# A nanobody against an HPr family phosphocarrier protein, mutation by mutation

The target is an HPr family phosphocarrier protein from Brevibacillus.

Target sequence: MKKEISITMTRRLLPAQITQLVRDANRFDSYILIEANNRQINVKNPLSAMSFFPSIKGLTIVVRATGSDADQALGCLCPYFREEQQDGV

Starting nanobody sequence: QVQLVESGGGLVQAGGSLRLSCTASGRTFSISPMAWFRQAPGKEREFLATVNRAATNTYYMDSVKGRFTISRDKGKNTVYLQMDSLKPEDTAVYYCTALINPLDDDLYWGQGTQVTVSS

Predicted structure:
Amino acid sequence: MKKEISITMTRRLLPAQITQLVRDANRFDSYILIEANNRQINVKNPLSAMSFFPSIKGLTIVVRATGSDADQALGCLCPYFREEQQDGV
Amino acid sequence: QVQLVESGGGLVQAGGSLRLSCTASGRTFSISPMAWFRQAPGKEREFLATVNRAATNTYYMDSVKGRFTISRDKGKNTVYLQMDSLKPEDTAVYYCTALINPLDDDLYWGQGTQVTVSS
């Protein structure tokens, strides 16, 4: 199963939040990529995440998950990119 | 294929300083960035700081910002961590790591170097 979503980031991620994002991503079997600024990273890699998220200040990102738990993976990760009280479109 | 060797750990009193270094060897032409992590007893490994290949961008965990300084010779595969104003809470094994391919989980770790801060 292959799923993707485009999200305009409304949050600036702090280092502790990036650490937790990576931890949560690693709980899923799906292959999870995040793209912005013509860069793609595997969000399960903690150094990729720490070097990527500070460089994409408030941009629209594409989150792609491929695997049997792709819907659950996207549902878990998307809140990291949006304000807590907003669902986005 | 890539080997990372940390050095500079040891025993130091609170308020003291240490400088760690780490050199990557082997197939290193694609490495960027490099970083330091640490793992205290009973805790998960935590990110401390990262620096890009050009040594122009650094990023720090808030708890160490102002006390720890990551540095790297421009375009080189040696990274340093200057640790000042050390606290007993900084006691941990310190690991160097490097990224080769951002699309998969090819992340290389060193064996670690012990830092012990006595009160």
């Amino acid at each position: 199963m292959k799923k993707e979503i485009s999200i305009t980031m409304t949050r600036r991620l702090l280092p502790a939040q990036i650490t937790q994002l990576v931890r949560d991503a690693n709980r899923f079997d799906s292959y999870i990529l995040i793209e912005a600024n013509n860069r793609q990273i595997n969000v399960k890699n903690p150094l990729s995440a720490m070097s990527f998220f500070p460089s994409i200040k408030g941009l629209t990102i594409v989150v792609r998950a491929t695997g049997s738990d792709a819907d659950q993976a996207l549902g878990c990760l998307c809140p990291y990119f949006r304000e807590e009280q907003q669902d986005g479109v | 294929q890539v080997q990372l060797v940390e050095s500079g750990g040891g025993l130091v009193q609170a308020g003291g300083s240490l400088r760690l270094s780490c050199t990557a060897s082997g197939r290193t032409f694609s490495i960027s960035p490099m970083a330091w992590f640490r793992q205290a007893p009973g805790k998960e490994r935590e990110f401390l700081a990262t620096v890009n290949r050009a040594a122009t961008n650094t990023y720090y965990m808030d708890s160490v910002k102002g006390r720890f300084t990551i540095s790297r010779d421009k375009g080189k595969n040696t990274v340093y961590l200057q640790m000042d104003s050390l606290k007993p809470e900084d006691t941990a094994v310190y690991y160097c790591t490097a990224l080769i391919n951002p699309l998969d989980d090819d992340l290389y770790w060193g064996q670690g170097t012990q830092v012990t801060v006595s009160s």

Every structure and every effect on binding described here was computed by a structure prediction model that judged the modelled interface; nothing was measured in a laboratory. Residues are numbered sequentially along each chain.

## Trial 1: I31L

The first template, meaning the best design so far, was the starting nanobody. This trial made one mutation in CDR1, I31L, and predicted binding was stronger. Neither Ile31 nor the Leu31 that replaced it held a steady contact with the target, so the benefit did not come from a new contact at the mutated position. The one recorded gain was elsewhere: the binder's Tyr59, in CDR2, now also rested against the target's Met50. The two side chains are both nonpolar and similar in size, and the contacts do not show how the swap could have led to that gain. I31L was carried into the template.

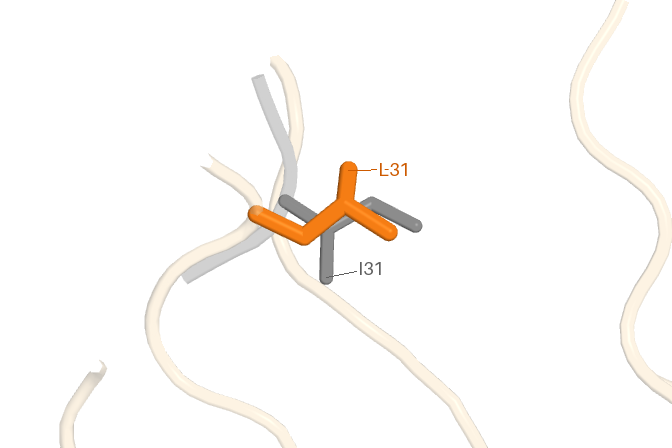
With the old side chain in gray, the new one in orange and target residues (where drawn) in blue, this close-up shows I31L, which has no target residue close enough to be drawn. The close-ups each come from a single predicted structure, whose polar contacts are dashed; some don't hold up in repeat predictions, and the text doesn't count them.

## Trial 2: D104N

D104N changed an acidic residue in CDR3 to its neutral, similarly sized amide. It was expected to reduce affinity. In the template, the backbone of the binder's Asp104 formed a hydrogen bond to the target's Asn45, and the backbone of Asn104 kept that bond, so the position's own contact does not explain the loss. A nearby change may be part of it: the backbone of the binder's Pro102 no longer formed its hydrogen bond to the target's Ser48. The template kept Asp104.

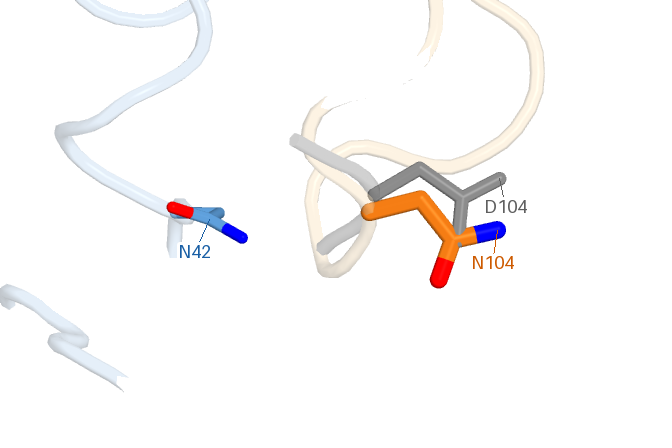
Close-up of D104N, with the target's Asn42 drawn.

## Trial 3: R53W and L103Y

Two mutations were made together, R53W in CDR2 and L103Y in CDR3. Predicted binding was far weaker, and the model no longer placed the binder with confidence, so the new side chains' contacts cannot be read reliably. In the template, Arg53 had no steady contact with the target. Leu103 had several: its backbone formed hydrogen bonds to the target's Tyr31 and Asn42, while its side chain lay against Gln40 and Ile41. Tyrosine is bulkier than leucine and carries a polar hydroxyl, so it may have suited that spot poorly, but the large tryptophan arrived at the same time and the blame cannot be divided. Neither mutation was kept.

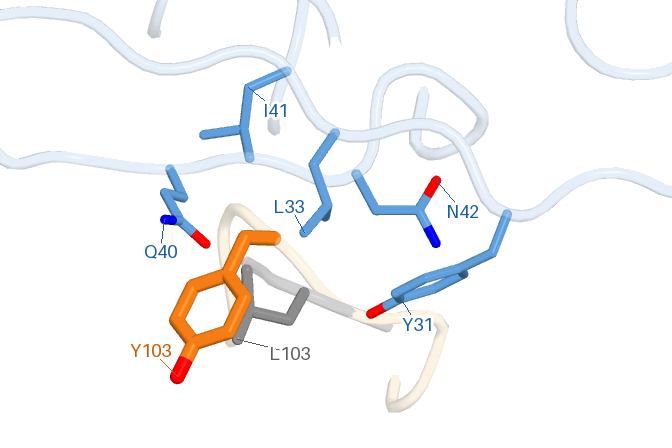
Close-up of L103Y, with the target's Tyr31, Leu33, Gln40, Ile41 and Asn42 drawn.

## Trial 4: A55G and D105P

This trial paired A55G in CDR2 with D105P in CDR3, and the pair was expected to enhance affinity. Position 55 had no steady contact with the target before or after. At position 105 there was a visible change: Asp105 had only grazed the target's Asn42, Lys44 and Asn45, whereas Pro105 settled against Asn42 and Lys44. That firmer packing by a nonpolar ring is a plausible source of the improvement, although the share owed to Gly55 is unknown. Both mutations entered the template.

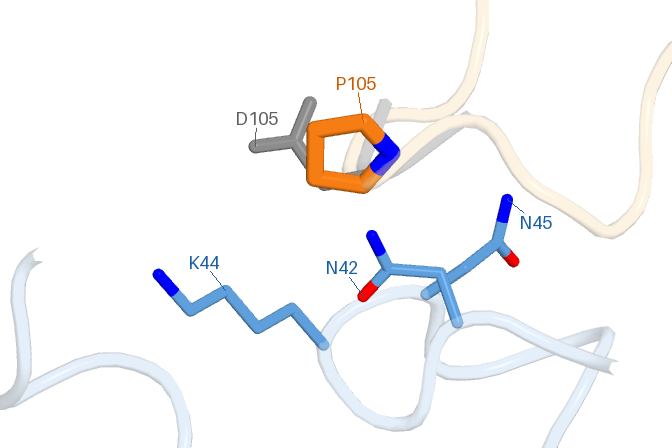
Close-up of D105P, with the target's Asn42, Lys44 and Asn45 drawn.

## Trial 5: D104N

The same D104N mutation was now made in the updated template, which carried Leu31, Gly55 and Pro105. Predicted binding was far weaker, a larger drop than in the earlier template. Asp104 had again offered a backbone hydrogen bond to the target's Asn45, but this time the model gave no trustworthy placement for the variant, so the fate of that bond is unclear. The contacts do not say why the newer template tolerated the change less well. Asp104 stayed.

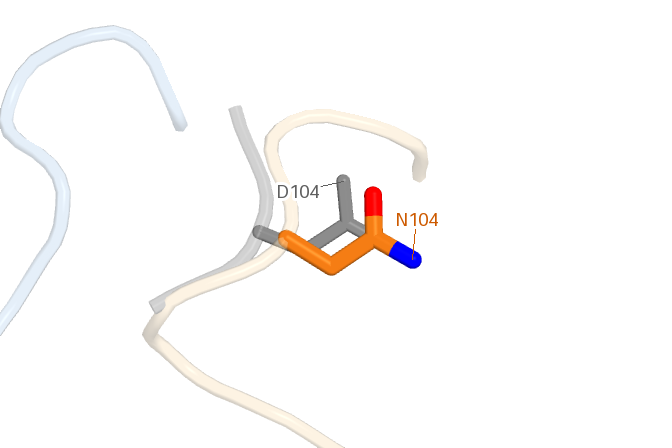
Close-up of D104N in the updated template, with no target residue close enough to be drawn.

## Trial 6: A35S and D106S

A35S in CDR1 and D106S in CDR3 were tried together. The pair was expected to reduce affinity greatly, and the binder's position on the target became uncertain. In the template, the small nonpolar side chain of Ala35 touched the target's Leu47, and the backbone of Asp106 formed a hydrogen bond to the target's Asn45. Serine's hydroxyl may be less at home than alanine's methyl group beside a leucine, but the trial does not separate that effect from the change at position 106. The template was unchanged.

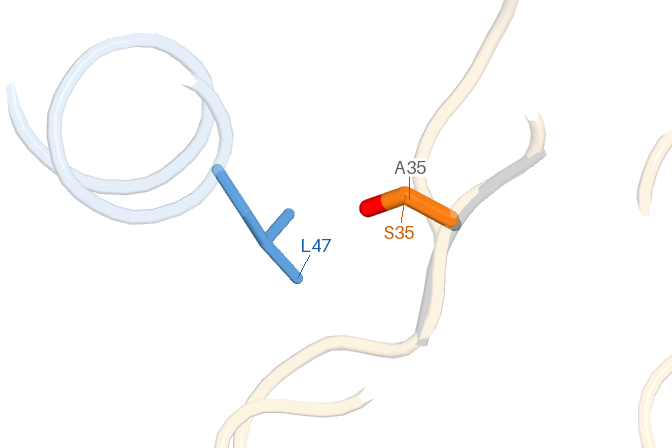
Close-up of A35S, laid onto the earlier design's pose, with the target's Leu47 drawn.

## Trial 7: D104N and P105V

Two neighbors in CDR3 changed here, D104N and P105V. Predicted binding was much weaker, again without a dependable pose. The template's Asp104 had its backbone hydrogen bond to the target's Asn45, and Pro105 lay against Asn42 and Lys44. Because D104N alone had already been heavily penalized in this same template, it could account for the result, and nothing firm can be said about valine at position 105. Both mutations were dropped.

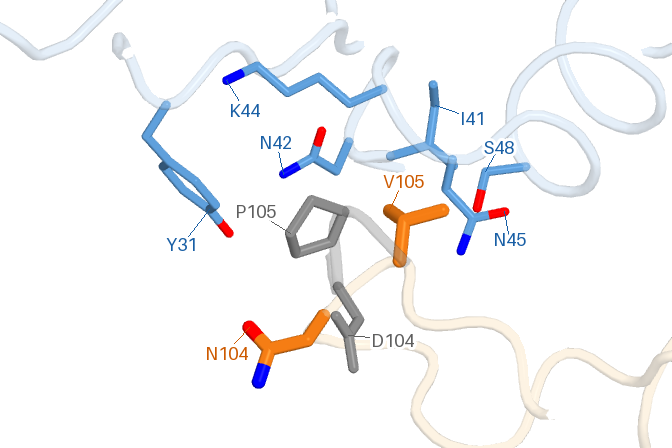
Close-up of D104N and P105V, laid onto the earlier design's pose, with the target's Tyr31, Ile41, Asn42, Lys44, Asn45 and Ser48 drawn.

## Trial 8: T50I and D104I

T50I, at the edge of CDR2, was combined with D104I in CDR3. Predicted binding was essentially unchanged. Thr50 had only brushed the target's Leu47, while Ile50 packed against both Leu47 and Met50, as a larger nonpolar side chain might. The binder's Phe37 and Thr97 also gained contact with Leu47, and the side chain of Tyr59 formed a hydrogen bond to the backbone of the target's Leu13. Against these gains, the binder's Leu103 lost its contact with the target's Ile41. The backbone of Ile104 kept the hydrogen bond to Asn45. Gains and losses may have offset one another, though the individual effects remain hidden. With no clear advantage, the pair was not carried forward.

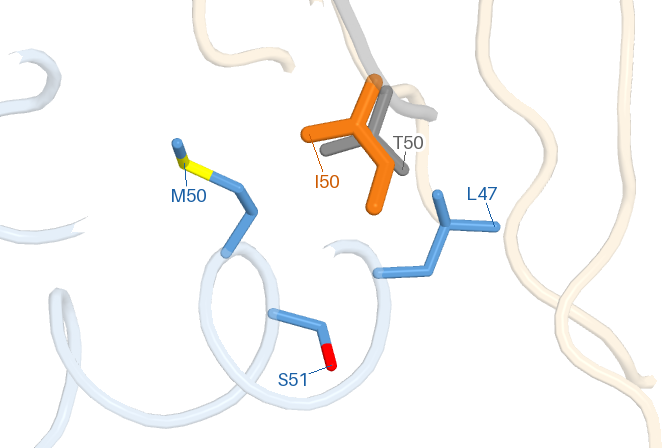
Close-up of T50I, with the target's Leu47, Met50 and Ser51 drawn.

## Trial 9: L103G

L103G was made alone, removing the whole leucine side chain. It was expected to reduce affinity severely, and the model lost confidence in how the binder sat. In the template, that side chain covered the target's Gln40 and Ile41, while the residue's backbone bonded to Tyr31 and Asn42. Glycine has no side chain to fill the same space, which probably contributed to the drop. Leu103 was retained.

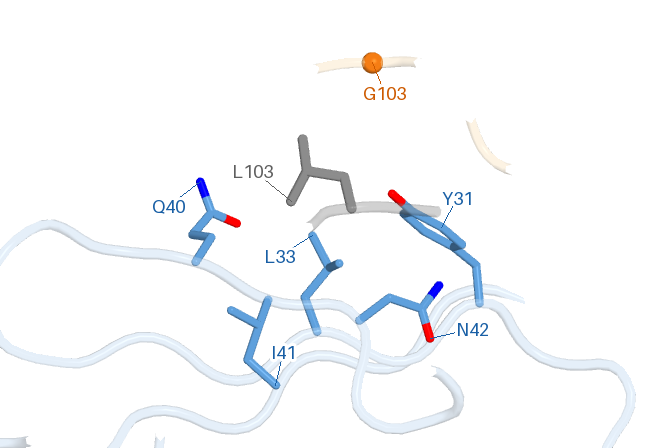
Close-up of L103G, laid onto the earlier design's pose, with the target's Tyr31, Leu33, Gln40, Ile41 and Asn42 drawn.

## Trial 10: L103P

The next mutation at this position was L103P, also on its own. Predicted binding was again far weaker, with no reliable pose. Proline is nonpolar, like leucine, so polarity cannot be the problem. Its ring is smaller and more rigid than leucine's side chain, and may not have replaced the template's contacts with the target's Gln40 and Ile41. The template kept its leucine.

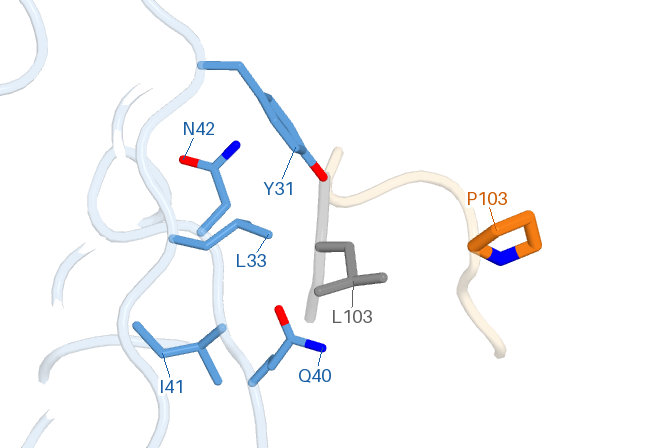
Close-up of L103P, laid onto the earlier design's pose, with the target's Tyr31, Leu33, Gln40, Ile41 and Asn42 drawn.

## Trial 11: L107E

L107E placed an acidic side chain near the end of CDR3. Predicted binding was far weaker. Leu107 had nestled against the target's Asn45, Pro46 and Leu47; Glu107 did no more than graze Asn45. A charged side chain is a poor match for nonpolar neighbors such as Pro46 and Leu47, which is the likely reason for the loss. Leu107 remained.

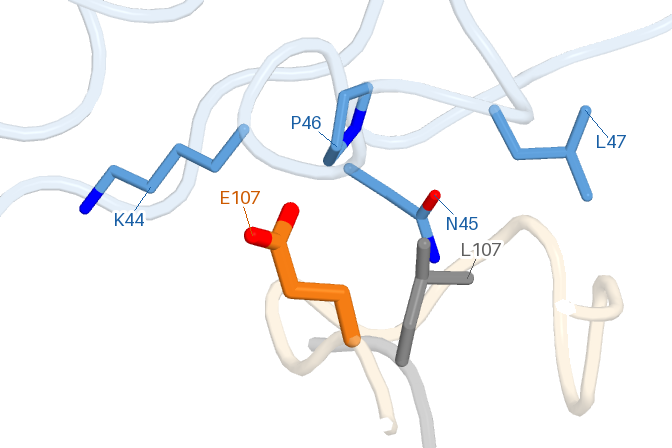
Close-up of L107E, with the target's Lys44, Asn45, Pro46 and Leu47 drawn.

## Trial 12: L103A and D104L

L103A shortened one CDR3 side chain while D104L turned its acidic neighbor into a nonpolar residue. Together they were expected to reduce affinity greatly, and the resulting pose could not be trusted. The template's contacts at stake were those of Leu103 with the target's Tyr31, Gln40, Ile41 and Asn42, and the backbone bond from Asp104 to Asn45. Alanine may be too small to cover Gln40 and Ile41, but the trial does not isolate it from D104L. Neither mutation was kept.

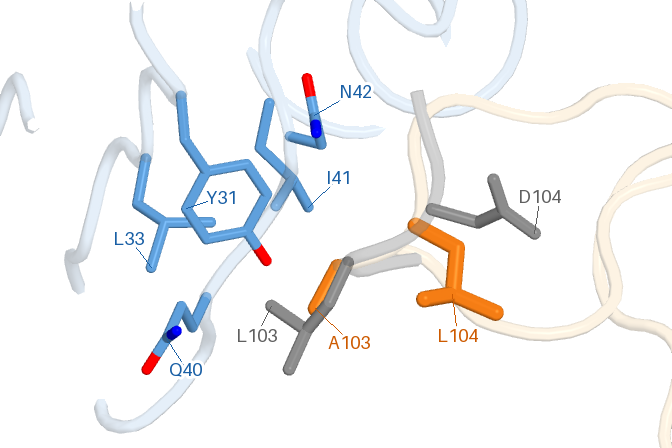
Close-up of L103A and D104L, with the target's Tyr31, Leu33, Gln40, Ile41 and Asn42 drawn.

## Trial 13: L99Q

L99Q exchanged a nonpolar CDR3 side chain for a polar one of similar length. Predicted binding was much weaker. Leu99 had packed against the target's Leu47 and Ser48. Gln99 formed a hydrogen bond with Ser48 but lost the contact with Leu47. The new bond apparently did not repay the cost of putting a polar group where a nonpolar one had met a leucine. Leu99 stayed in the template.

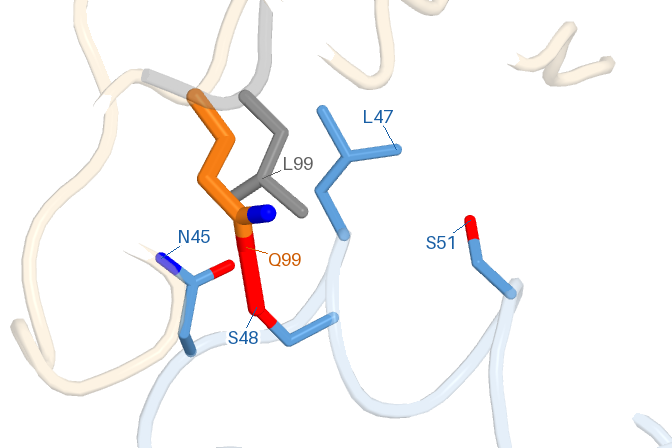
Close-up of L99Q, with the target's Asn45, Leu47, Ser48 and Ser51 drawn.

## Trial 14: P102V and P105L

Both CDR3 prolines were replaced, by P102V and P105L. The pair was expected to reduce affinity by a wide margin, and no confident placement emerged. Pro102 had touched the target's Ile41 and formed backbone hydrogen bonds to Asn42 and Ser48; Pro105 had rested on Asn42 and Lys44. All four side chains are nonpolar, so a change in polarity is not the explanation, and the contacts do not show which replacement did the harm. Both prolines were retained.

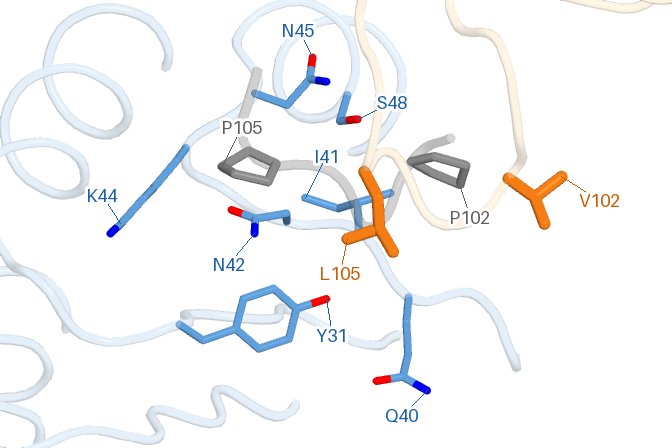
Close-up of P102V and P105L, laid onto the earlier design's pose, with the target's Tyr31, Gln40, Ile41, Asn42, Lys44, Asn45 and Ser48 drawn.

## Trial 15: D104N and P105D

D104N returned, this time beside P105D, which restored the starting residue at position 105. Predicted binding was far weaker. The backbone of Asn104 kept its bond to the target's Asn45, and Asp105 still touched Lys44 but not Asn42. Elsewhere, the binder's Pro102 lost its bond to Ser48 and Leu103 its contact with Ile41, while the side chain of Tyr59 gained a hydrogen bond to the backbone of Leu13. The lost contacts may explain part of the drop, but they cannot be assigned to one mutation. The template was left alone.

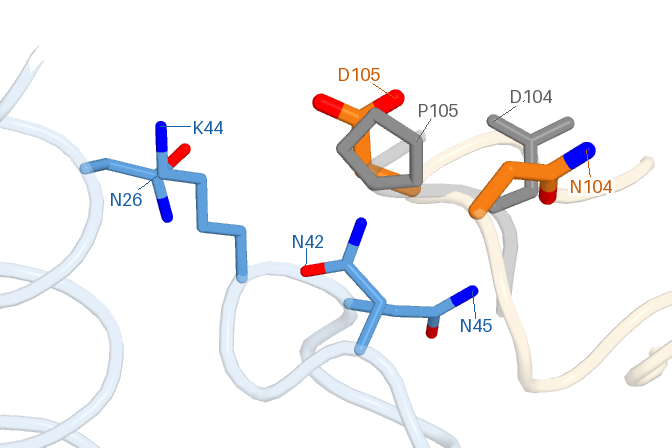
Close-up of D104N and P105D, with the target's Asn26, Asn42, Lys44 and Asn45 drawn.

## Trial 16: D106N

D106N, a single mutation in CDR3, neutralized an acidic side chain with little change in size. Predicted binding was stronger. The backbone hydrogen bond from position 106 to the target's Asn45 was present before and after, so the listed contacts do not explain the gain. The mutation was carried into the template.

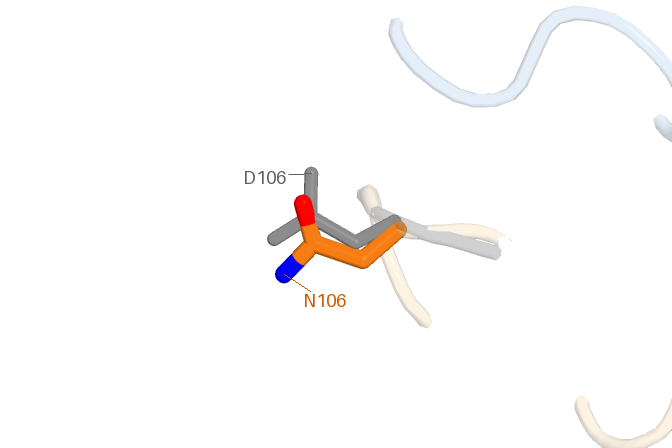
Close-up of D106N, with no target residue close enough to be drawn.

## The final design

The best design overall was the template after D106N. It differed from the starting nanobody by I31L, A55G, D105P and D106N, its predicted binding was far stronger than the start's, and its modelled interface was confident.

Final nanobody sequence: QVQLVESGGGLVQAGGSLRLSCTASGRTFSLSPMAWFRQAPGKEREFLATVNRAGTNTYYMDSVKGRFTISRDKGKNTVYLQMDSLKPEDTAVYYCTALINPLDPNLYWGQGTQVTVSS

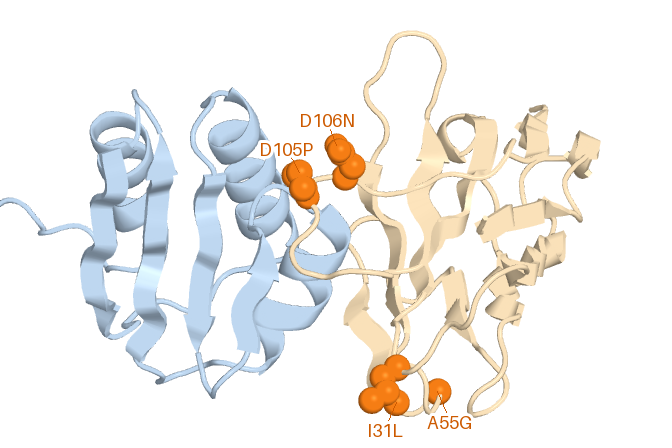
The whole final complex, with the target in pale blue, the binder in pale orange and the side chains that differ from the start as orange spheres.

## What this target wants from a binder

The predictions favor a CDR3 that lays nonpolar side chains over the target's Ile41, Pro46 and Leu47 while its backbone bonds to Tyr31, Asn42, Asn45 and Ser48. Leucine is the clearest need at binder positions 99, 103 and 107. Glutamine at 99 and glutamate at 107 were each heavily penalized alone, which argues against polar or charged groups there. At 103, glycine and proline each failed alone in the predictions, and tyrosine and alanine fared no better in pairs, so leucine's particular size and shape seem to matter.

Position 104 favored aspartate over asparagine, mildly in one template and strongly in the next. Its backbone bond does not explain this, and isoleucine was tolerated alongside T50I, so a negative charge cannot be called essential. Position 106 favored asparagine over aspartate; serine there was tested only with A35S and remains unresolved. Proline at 105 looked favorable beside Gly55, but no trial tested it alone. Keeping Pro102 and Ala35 is the cautious choice, since their replacements were only tried in losing pairs.

Around this core, the binder's Phe37, Phe47, Tyr59 and Met61 offered nonpolar or aromatic contacts, and Glu44 formed a salt bridge with the target's Arg23. These residues were never mutated, so their importance is inferred from the modelled contacts alone. Finally, I31L shows that a position without direct target contact can still shift the prediction.